The target is a translation elongation factor-like protein, or possibly one domain of it.

Target sequence: MPQLEKVGEVTHYYTRIGVAVVRVTAPLRVGDRIAIKGHTTSFEQTVESMQIEHEAIEEAKPGDLIGLKVVDRVREGDIVYKVVE

Starting antibody Fv, with heavy (H:) and light (L:) chains each numbered sequentially: VH: EVQLLESGGGLVQPGGSLRLSCAASGFTLSRYDMAWVRQAPGKGLEWVSLLLALNGSMYYADSVKGRFTISRDNSKNTLFLQMNRLRVEDTAVYFCVRIKFSDSFHFDLWGRGTLVTVSS VL: DIQMTQSPSTLSASVGDRVTMTCRASQTISTYLAWYQQKPGKAPKLLIYQASTLQSGIPSRFSGSGSGTEFTLTISSLQPDDVATYYCQQTDDPFTFGLGTKVEIK

In silico complex, binder last:
Amino acid sequence: MPQLEKVGEVTHYYTRIGVAVVRVTAPLRVGDRIAIKGHTTSFEQTVESMQIEHEAIEEAKPGDLIGLKVVDRVREGDIVYKVVE
Amino acid sequence: EVQLLESGGGLVQPGGSLRLSCAASGFTLSRYDMAWVRQAPGKGLEWVSLLLALNGSMYYADSVKGRFTISRDNSKNTLFLQMNRLRVEDTAVYFCVRIKFSDSFHFDLWGRGTLVTVSS
Amino acid sequence: DIQMTQSPSTLSASVGDRVTMTCRASQTISTYLAWYQQKPGKAPKLLIYQASTLQSGIPSRFSGSGSGTEFTLTISSLQPDDVATYYCQQTDDPFTFGLGTKVEIK
């Protein structure tokens, strides 16, 4: 079974744009496989892109607030996990 | 030092087309979310379109969907709004806007605007 | 769309007065609200975002408060330079502006 490492928490979701605001708690990179889980949320995706402030970034660090494009609906309080094999 | 400058406005008949340009200086346009906002003479502000830096996704107000297209040319550091099938109701000053994302979208840099008049 | 209602539509006050204007959303938008100042013939200028965060370079006499559906912009001591129209904007469900409050000096 894959191992899940918490890397962030969803603080907001822009429904019509499909962007989650994520507070990052561990390193996260473009290309990582992630799982987003909550009461009504359970799906996996690859991190295709992230942004902080005014630019796209390749790596997010603990403490960052990032914009993350998500493939399905998320909700505030959902947890973002890195899928580690 | 950082600025946005719109151009391409003018007088056009209903059903016509115009292409607005927005030249950015002092920053790299492709690194920011960008928007168009319009203001009819003597009226309030209306958001028109959004281009996300993340992946180039494009969003439109219902009033312009299917008629307007937002785009950019990174080699020229320029944002565009292609406006087709123009209506009298599209008459407005059109502002190019840079959006700074931290914990929300906020429209921190505005161009001076360009006037589009749609009239027979 | 989320409707934004501003009041009053016009406000007259004297230099030095405390000025308060309101903005109401048709549904909760948490704190996803911004305030703009626009002078005639000029582009809008961002004053406040996230309901209460002052934009860099904006005088401290401007402040914002509120959450949910009701929000307030306050100018603690009105100056001549503050004659303008003020717009609120919700930023939760792509972007709707209020119709503005025009501030005038008596």
């Amino acid at each position: 079974m894959p191992q899940l490492e918490k890397v962030g928490e969803v603080t907001h979701y822009y429904t019509r744009i499909g962007v989650a605001v994520v507070r990052v708690t561990a390193p996260l990179r473009v290309g990582d496989r992630i799982a987003i889980k909550g009461h009504t949320t359970s799906f996996e995706q690859t991190v295709e892109s992230m942004q902080i402030e005014h630019e796209a970034i390749e790596e997010a660090k603990p403490g960052d607030l990032i914009g993350l494009k998500v493939v399905d609906r998320v909700r505030e309080g959902d947890i973002v996990y890195k899928v580690v094999e | 030092e950082v600025q946005l400058l719109e151009s391409g406005g003018g007088l056009v008949q209903p059903g016509g087309s115009l292409r607005l340009s927005c030249a950015a200086s002092g920053f790299t346009l492709s690194r920011y979310d960008m928007a168009w906002v319009r203001q009819a003479p003597g009226k309030g502000l209306e958001w028109v379109s959004l281009l996300l830096a993340l992946n180039g996704s494009m969003y439109y107000a219902d009033s312009v969907k299917g008629r307007f297209t937002i785009s950019r040319d990174n080699s020229k550091n320029t944002l565009f709004l292609q406006m087709n099938r123009l209506r009298v109701e599209d008459t407005a000053v059109y502002f190019c806007v840079r959006i700074k994302f931290s914990d929300s979208f906020h429209f921190d840099l505005w161009g001076r605007g360009t006037l589009v008049t749609v009239s027979s | 769309d989320i409707q934004m209602t501003q009041s009053p539509s016009t406000l007259s006050a004297s230099v030095g007065d405390r000025v308060t204007m309101t903005c109401r959303a048709s549904q909760t938008i948490s704190t996803y609200l911004a305030w703009y100042q626009q002078k005639p013939g000029k582009a809008p200028k961002l004053l406040i975002y996230q309901a209460s965060t002052l934009q860099s370079g904006i005088p401290s006499r401007f402040s914002g408060s509120g959450s949910g559906t009701e929000f307030t912009l306050t100018i603690s001591s009105l100056q001549p330079d503050d004659v303008a129209t003020y717009y609120c904007q919700q930023t939760d469900d792509p972007f709707t502006f209020g119709l503005g409050t025009k501030v005038e000096i008596k």

All structures and binding effects were computational predictions, not experimental measurements.

## Variant 1: H:Tyr32 and H:Asp33

H:Tyr32 to Ala and H:Asp33 to Thr were made in CDR-H1, whose contacts were unknown because the starting Fv could not be placed reliably. The swaps yielded a binder predicted to grip the target more firmly, and it became the parent sequence. H:Thr33 hydrogen-bonded to Gln51 (unprefixed residues are the target's), while H:Ala32 grazed His54. Shedding bulk and negative charge may have eased the approach to this partly acidic target loop.

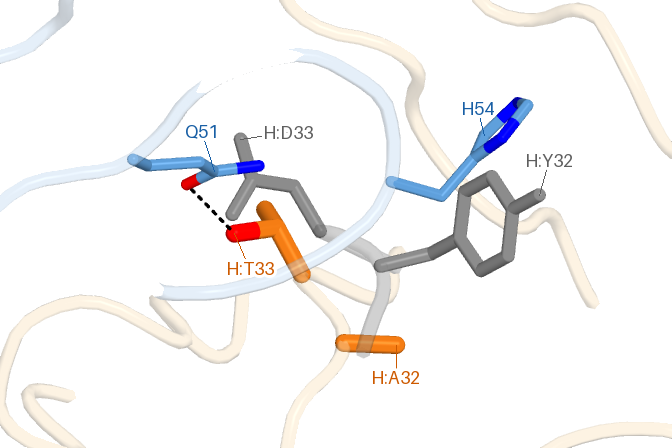
H:Asp33 to Thr and H:Tyr32 to Ala near Gln51 and His54, with old side chains gray, new ones orange and target residues blue. Here and below, any dashes link polar atoms that lie close in one sampled model; the text goes by what most predictions agree on, which may be fewer bonds.

## Variant 2: H:Leu52 and H:Phe101

H:Leu52 to Ser was paired with H:Phe101 to Thr. The CDR-H2 leucine had brushed Ile17, Val19 and Lys69. The CDR-H3 phenylalanine had rested against Val21, Gln51, Ile66 and Gly67, with a backbone-to-backbone hydrogen bond to Glu53. In this variant, the binder's predicted hold was far weaker, and both swaps were discarded. No reliable binding mode remained, perhaps because small polar side chains could not cover this largely nonpolar surface.

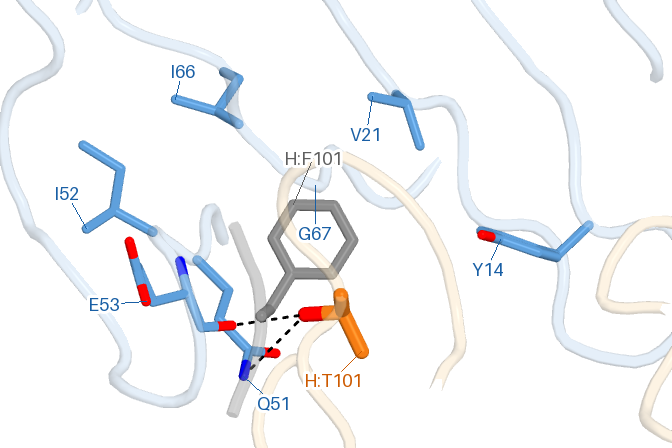
H:Phe101 to Thr, with Val21, Gln51, Glu53, Ile66 and Gly67.

## Variant 3: H:Asn55 and H:Phe101

H:Asn55 to Asp, at a CDR-H2 position touching Lys69, accompanied H:Phe101 to Leu, at the site beside Val21 and Ile66. The predicted outcome for target engagement was a large improvement, and both swaps entered the parent sequence. H:Asp55 formed a salt bridge with Lys69. H:Leu101 kept the Gln51 contact and the backbone bond to Glu53, and L:Tyr32 gained a hydrogen bond to the Thr11 backbone. Charge pairing plausibly helped while leucine preserved nonpolar character, but their contributions were not separated.

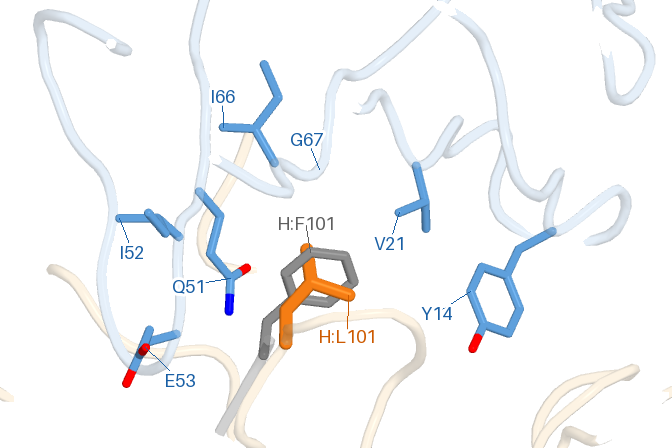
H:Phe101 to Leu, with Val21, Gln51, Glu53, Ile66 and Gly67.

## Variant 4: H:Tyr59 and H:Arg98

H:Tyr59 to Trp was combined with H:Arg98 to Thr. The CDR-H2 tyrosine had lain against Ile17 and hydrogen-bonded to its backbone and to Lys69, while the CDR-H3 arginine had bonded to His54. The resulting binder was predicted to grip less firmly than the parent sequence and was set aside. H:Trp59 touched Arg16 and Ile17 without tyrosine's hydrogen bonds, and H:Thr98 made no lasting contact. Either loss could have been responsible.

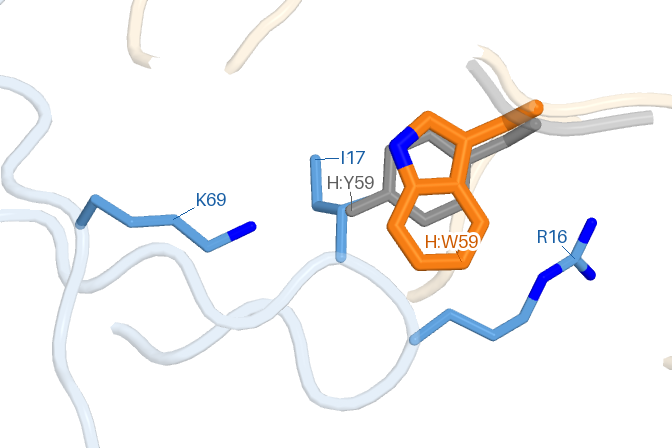
H:Tyr59 to Trp, with Arg16, Ile17 and Lys69.

## Variant 5: H:Tyr59

H:Tyr59 to Arg alone replaced the residue linking Ile17 and Lys69. The binder's modelled hold was weaker, so tyrosine stayed. Arginine still touched Ile17 and hydrogen-bonded to the Arg16 backbone, but it brought positive charge close to Lys69. Like tryptophan, it failed to bond to that lysine, suggesting that tyrosine's hydroxyl, which can both accept and donate hydrogen bonds, suited the site.

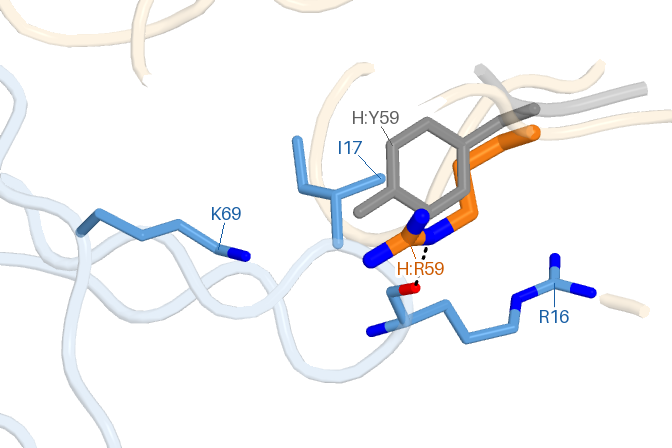
H:Tyr59 to Arg, with Arg16, Ile17 and Lys69.

## Variant 6: L:Pro94

L:Pro94 to Leu altered a CDR-L3 residue that had leaned on Arg16. The computed outcome for engagement was an improvement, and the swap joined the parent sequence. Leucine reached both Arg16 and Ile17, and the L:Asp93 backbone gained a hydrogen bond to Arg16. Added nonpolar contact, and perhaps a less constrained backbone, apparently outweighed the loss of a salt bridge from L:Asp1 to Arg16 and a hydrogen bond from L:Asp92 to His12.

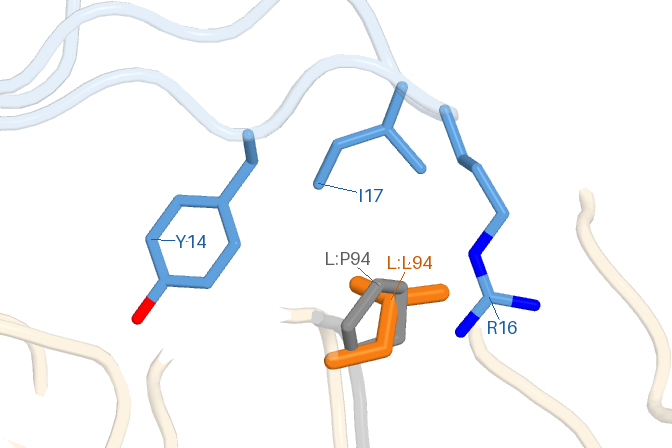
L:Pro94 to Leu, with Tyr14, Arg16 and Ile17.

## Variant 7: H:Lys100

H:Lys100 to Met removed a CDR-H3 charge. The lysine had lain along Glu53 and His54, forming a salt bridge with the glutamate. The swap yielded a binder predicted to grip about as firmly as the parent sequence, which was retained. Methionine covered the same residues, suggesting that chain length mattered more than charge. H:Arg98 and H:Asp108 lost their hydrogen bonds to His54, but a new salt bridge from H:Asp103 to Arg23 may have compensated.

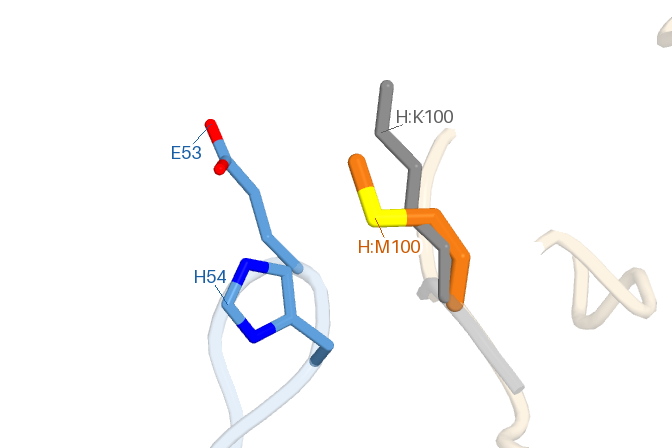
H:Lys100 to Met, with Glu53 and His54.

## Variant 8: H:Arg31 and H:Lys100

H:Arg31 to Lys was tested with H:Lys100 to Met, again beside Glu53 and His54. The CDR-H1 arginine had formed a salt bridge with Glu55 and hydrogen bonds to the Ala56 backbone. The predicted hold was essentially unchanged, and neither swap was kept. H:Lys31 retained only the backbone-to-backbone bond with Ala56, while methionine behaved as before. Arginine's side-chain contacts thus seemed dispensable here.

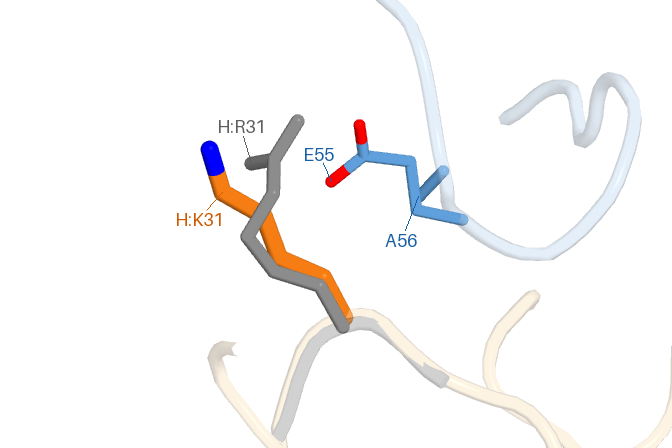
H:Arg31 to Lys, with Glu55 and Ala56.

## Variant 9: H:Asp55 and L:Thr91

H:Asp55 to Trp replaced the salt-bridge partner of Lys69, and L:Thr91 to Val changed a CDR-L3 residue whose backbone bonded to Tyr14. The predicted outcome for engagement was a large loss, and the parent sequence stood. Valine preserved the backbone bond. Tryptophan lay against Glu48 and Lys69 without a salt bridge, and nearby H:Leu54 lost its backbone bond to Ser49. These changes pointed toward the bulky, uncharged tryptophan, although valine could have contributed.

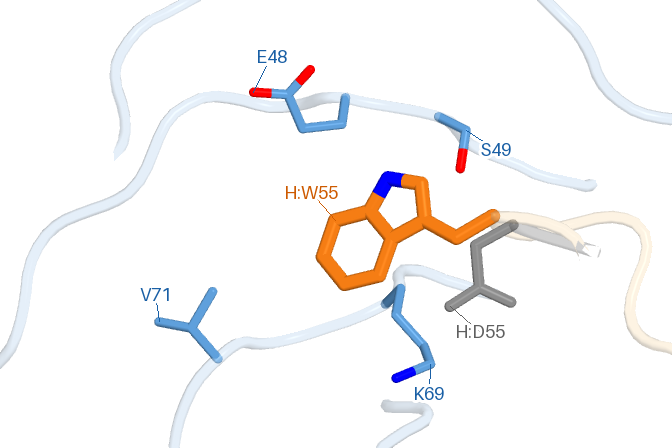
H:Asp55 to Trp, with Glu48, Ser49, Lys69 and Val71.

## Variant 10: H:Lys100 and H:Ser102

H:Lys100 to Met, at the Glu53 salt bridge, was joined by H:Ser102 to Ala, where serine had only skimmed Val21 and Leu65. This binder was expected to grip about as firmly as the parent sequence and was not adopted. Methionine again lay along Glu53 and His54, and alanine remained as peripheral as serine, whose hydroxyl probably contributed little.

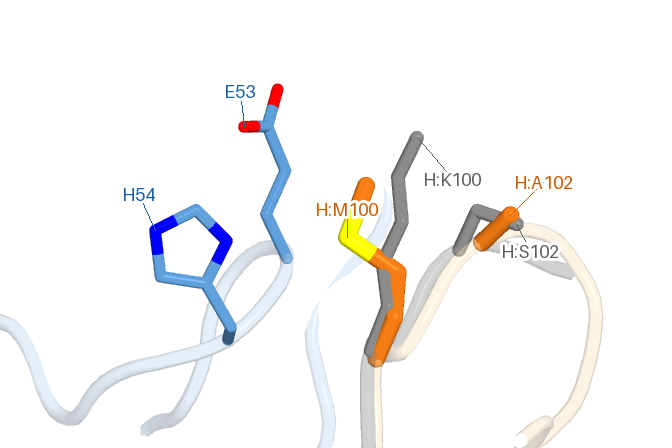
H:Lys100 to Met and H:Ser102 to Ala, with Glu53 and His54.

## Variant 11: L:Asp92

L:Asp92 to Tyr changed a CDR-L3 residue bonded through its backbone to His12. The modelled hold was about the same, and aspartate remained. Tyrosine kept the bond and added contact with His12, to no evident benefit. The useful interaction here seemed to belong to the main chain.

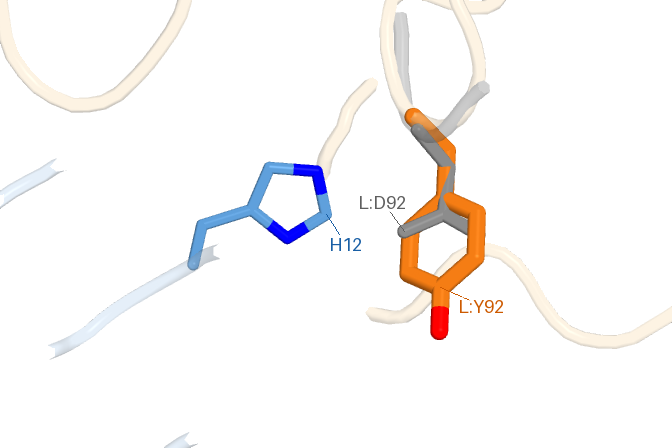
L:Asp92 to Tyr, with His12.

## Variant 12: H:Asp108 and L:Leu94

H:Asp108 to His was paired with L:Leu94 to Gln. The CDR-H3 aspartate had hydrogen-bonded to His54, and the leucine had covered Arg16 and Ile17. The computed outcome for engagement was a loss, so both swaps were dropped. H:His108 made no persistent contact, and H:Arg98 and H:Lys100 also lost interactions with His54. Glutamine, like the earlier proline, touched Arg16 but missed Ile17. That fitted a preference for leucine, though the disruption around His54 could also explain the result.

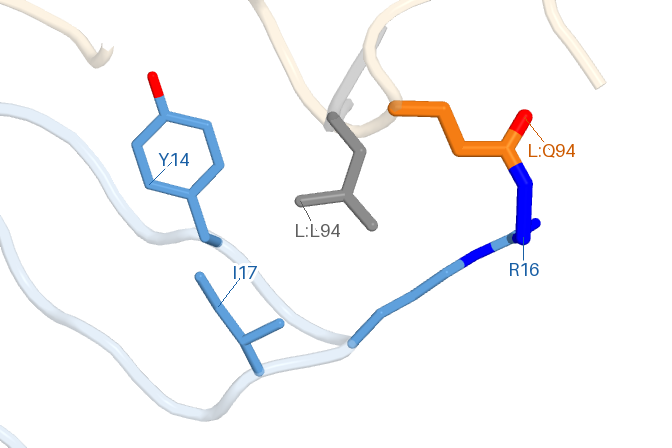
L:Leu94 to Gln, with Tyr14, Arg16 and Ile17.

## Variant 13: H:Lys100 and H:Leu101

H:Lys100 to Tyr and H:Leu101 to Arg changed adjacent residues. Lysine had contacted Glu53 and His54, while leucine had nestled against Gln51 and Ile66 and bonded to the Glu53 backbone. The swaps yielded a binder predicted to grip less firmly, and they were not retained. Tyrosine hydrogen-bonded to Glu53 and the His54 backbone. Arginine touched Glu53 but lost all of leucine's interactions. A charged group probably suited leucine's niche poorly, although neither swap was tested alone.

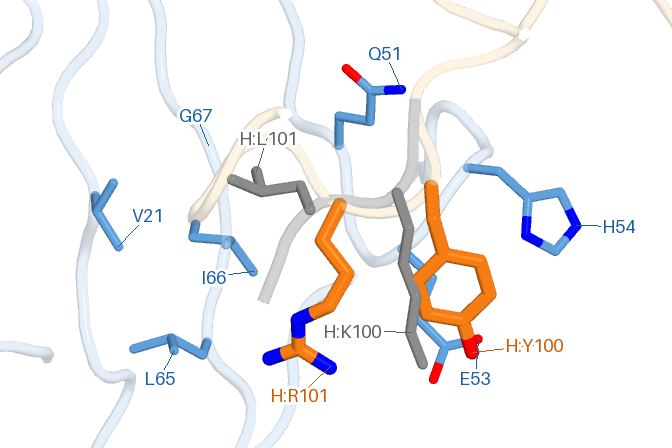
H:Leu101 to Arg and H:Lys100 to Tyr, with Gln51, Glu53, His54 and Ile66.

## Variant 14: H:Asp103

H:Asp103 to Gln lengthened and neutralized a CDR-H3 side chain that had made glancing contact with His12, Val21 and Leu65. The predicted hold was about the same, and the parent sequence was kept. Glutamine settled against Leu65, but this contact apparently added little.

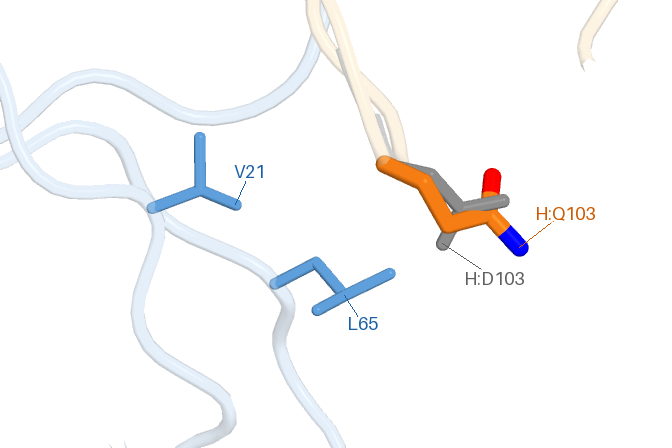
H:Asp103 to Gln, with Val21 and Leu65.

## Variant 15: H:Asp103

H:Asp103 to Phe put an aromatic ring at the same loosely engaged position. The predicted outcome for engagement was no appreciable change, and aspartate stayed. Phenylalanine rested on Leu65, and L:Tyr32 gained a hydrogen bond to His12. With acidic, neutral polar and aromatic residues faring alike, the position appeared permissive.

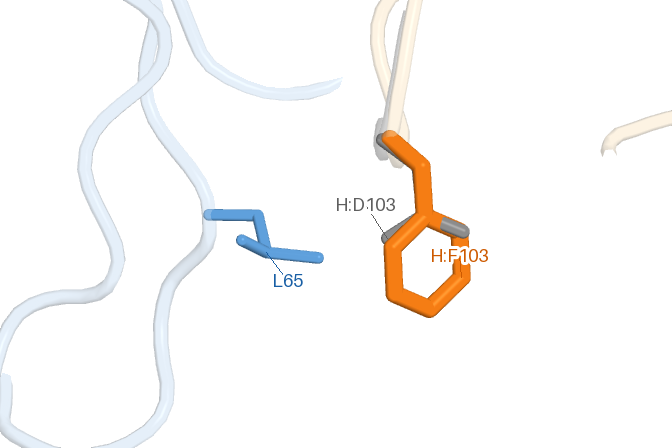
H:Asp103 to Phe, with Leu65.

## What the target favored

Variant 6 was the best design, with a confidently modelled interface and predicted binding far better than at the start. It carried H:Tyr32 to Ala, H:Asp33 to Thr, H:Asn55 to Asp, H:Phe101 to Leu and L:Pro94 to Leu.

Final sequence: VH: EVQLLESGGGLVQPGGSLRLSCAASGFTLSRATMAWVRQAPGKGLEWVSLLLALDGSMYYADSVKGRFTISRDNSKNTLFLQMNRLRVEDTAVYFCVRIKLSDSFHFDLWGRGTLVTVSS VL: DIQMTQSPSTLSASVGDRVTMTCRASQTISTYLAWYQQKPGKAPKLLIYQASTLQSGIPSRFSGSGSGTEFTLTISSLQPDDVATYYCQQTDDLFTFGLGTKVEIK

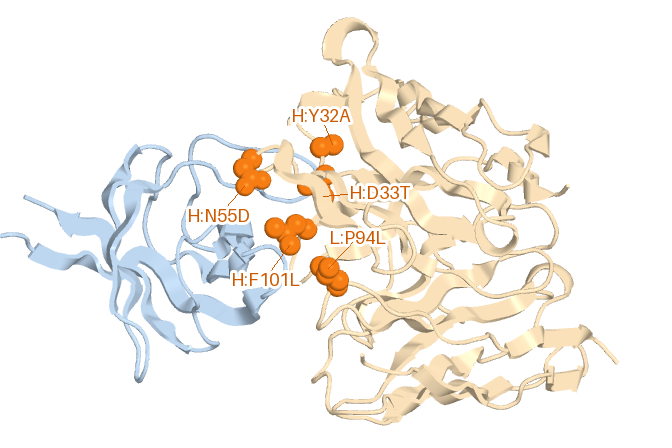
The final complex, with the target pale blue, the binder pale orange and side chains that differ from the start as orange spheres.

The predictions favored nonpolar cover for the target's strands and the loop bearing Ile17. H:Leu101 met Gln51 and Ile66, L:Leu94 and H:Leu50 met Ile17, and H:Leu52, H:Leu54 and H:Phe105 gathered around Val19. Among the polar partners, they favored acidic H:Asp55 and the hydroxyl of H:Tyr59 at Lys69, and small H:Thr33 at Gln51. Backbone hydrogen bonds from H:Leu101 and CDR-L3 completed the fit, while H:Arg98, H:Lys100 and H:Asp108 surrounded His54. Only the preferences for H:Tyr59 and L:Leu94 were supported by single swaps.

The predictions tolerated methionine at H:100, lysine at H:31 and alanine at H:102, and gave no reward for extra bulk at H:103 or L:92. They disfavored positive charge beside Lys69 and, on the less certain evidence of paired swaps, a bulky residue at H:55, polar or charged replacements for the leucines at H:52, H:101 and L:94, and loss of H:Arg98 or H:Asp108.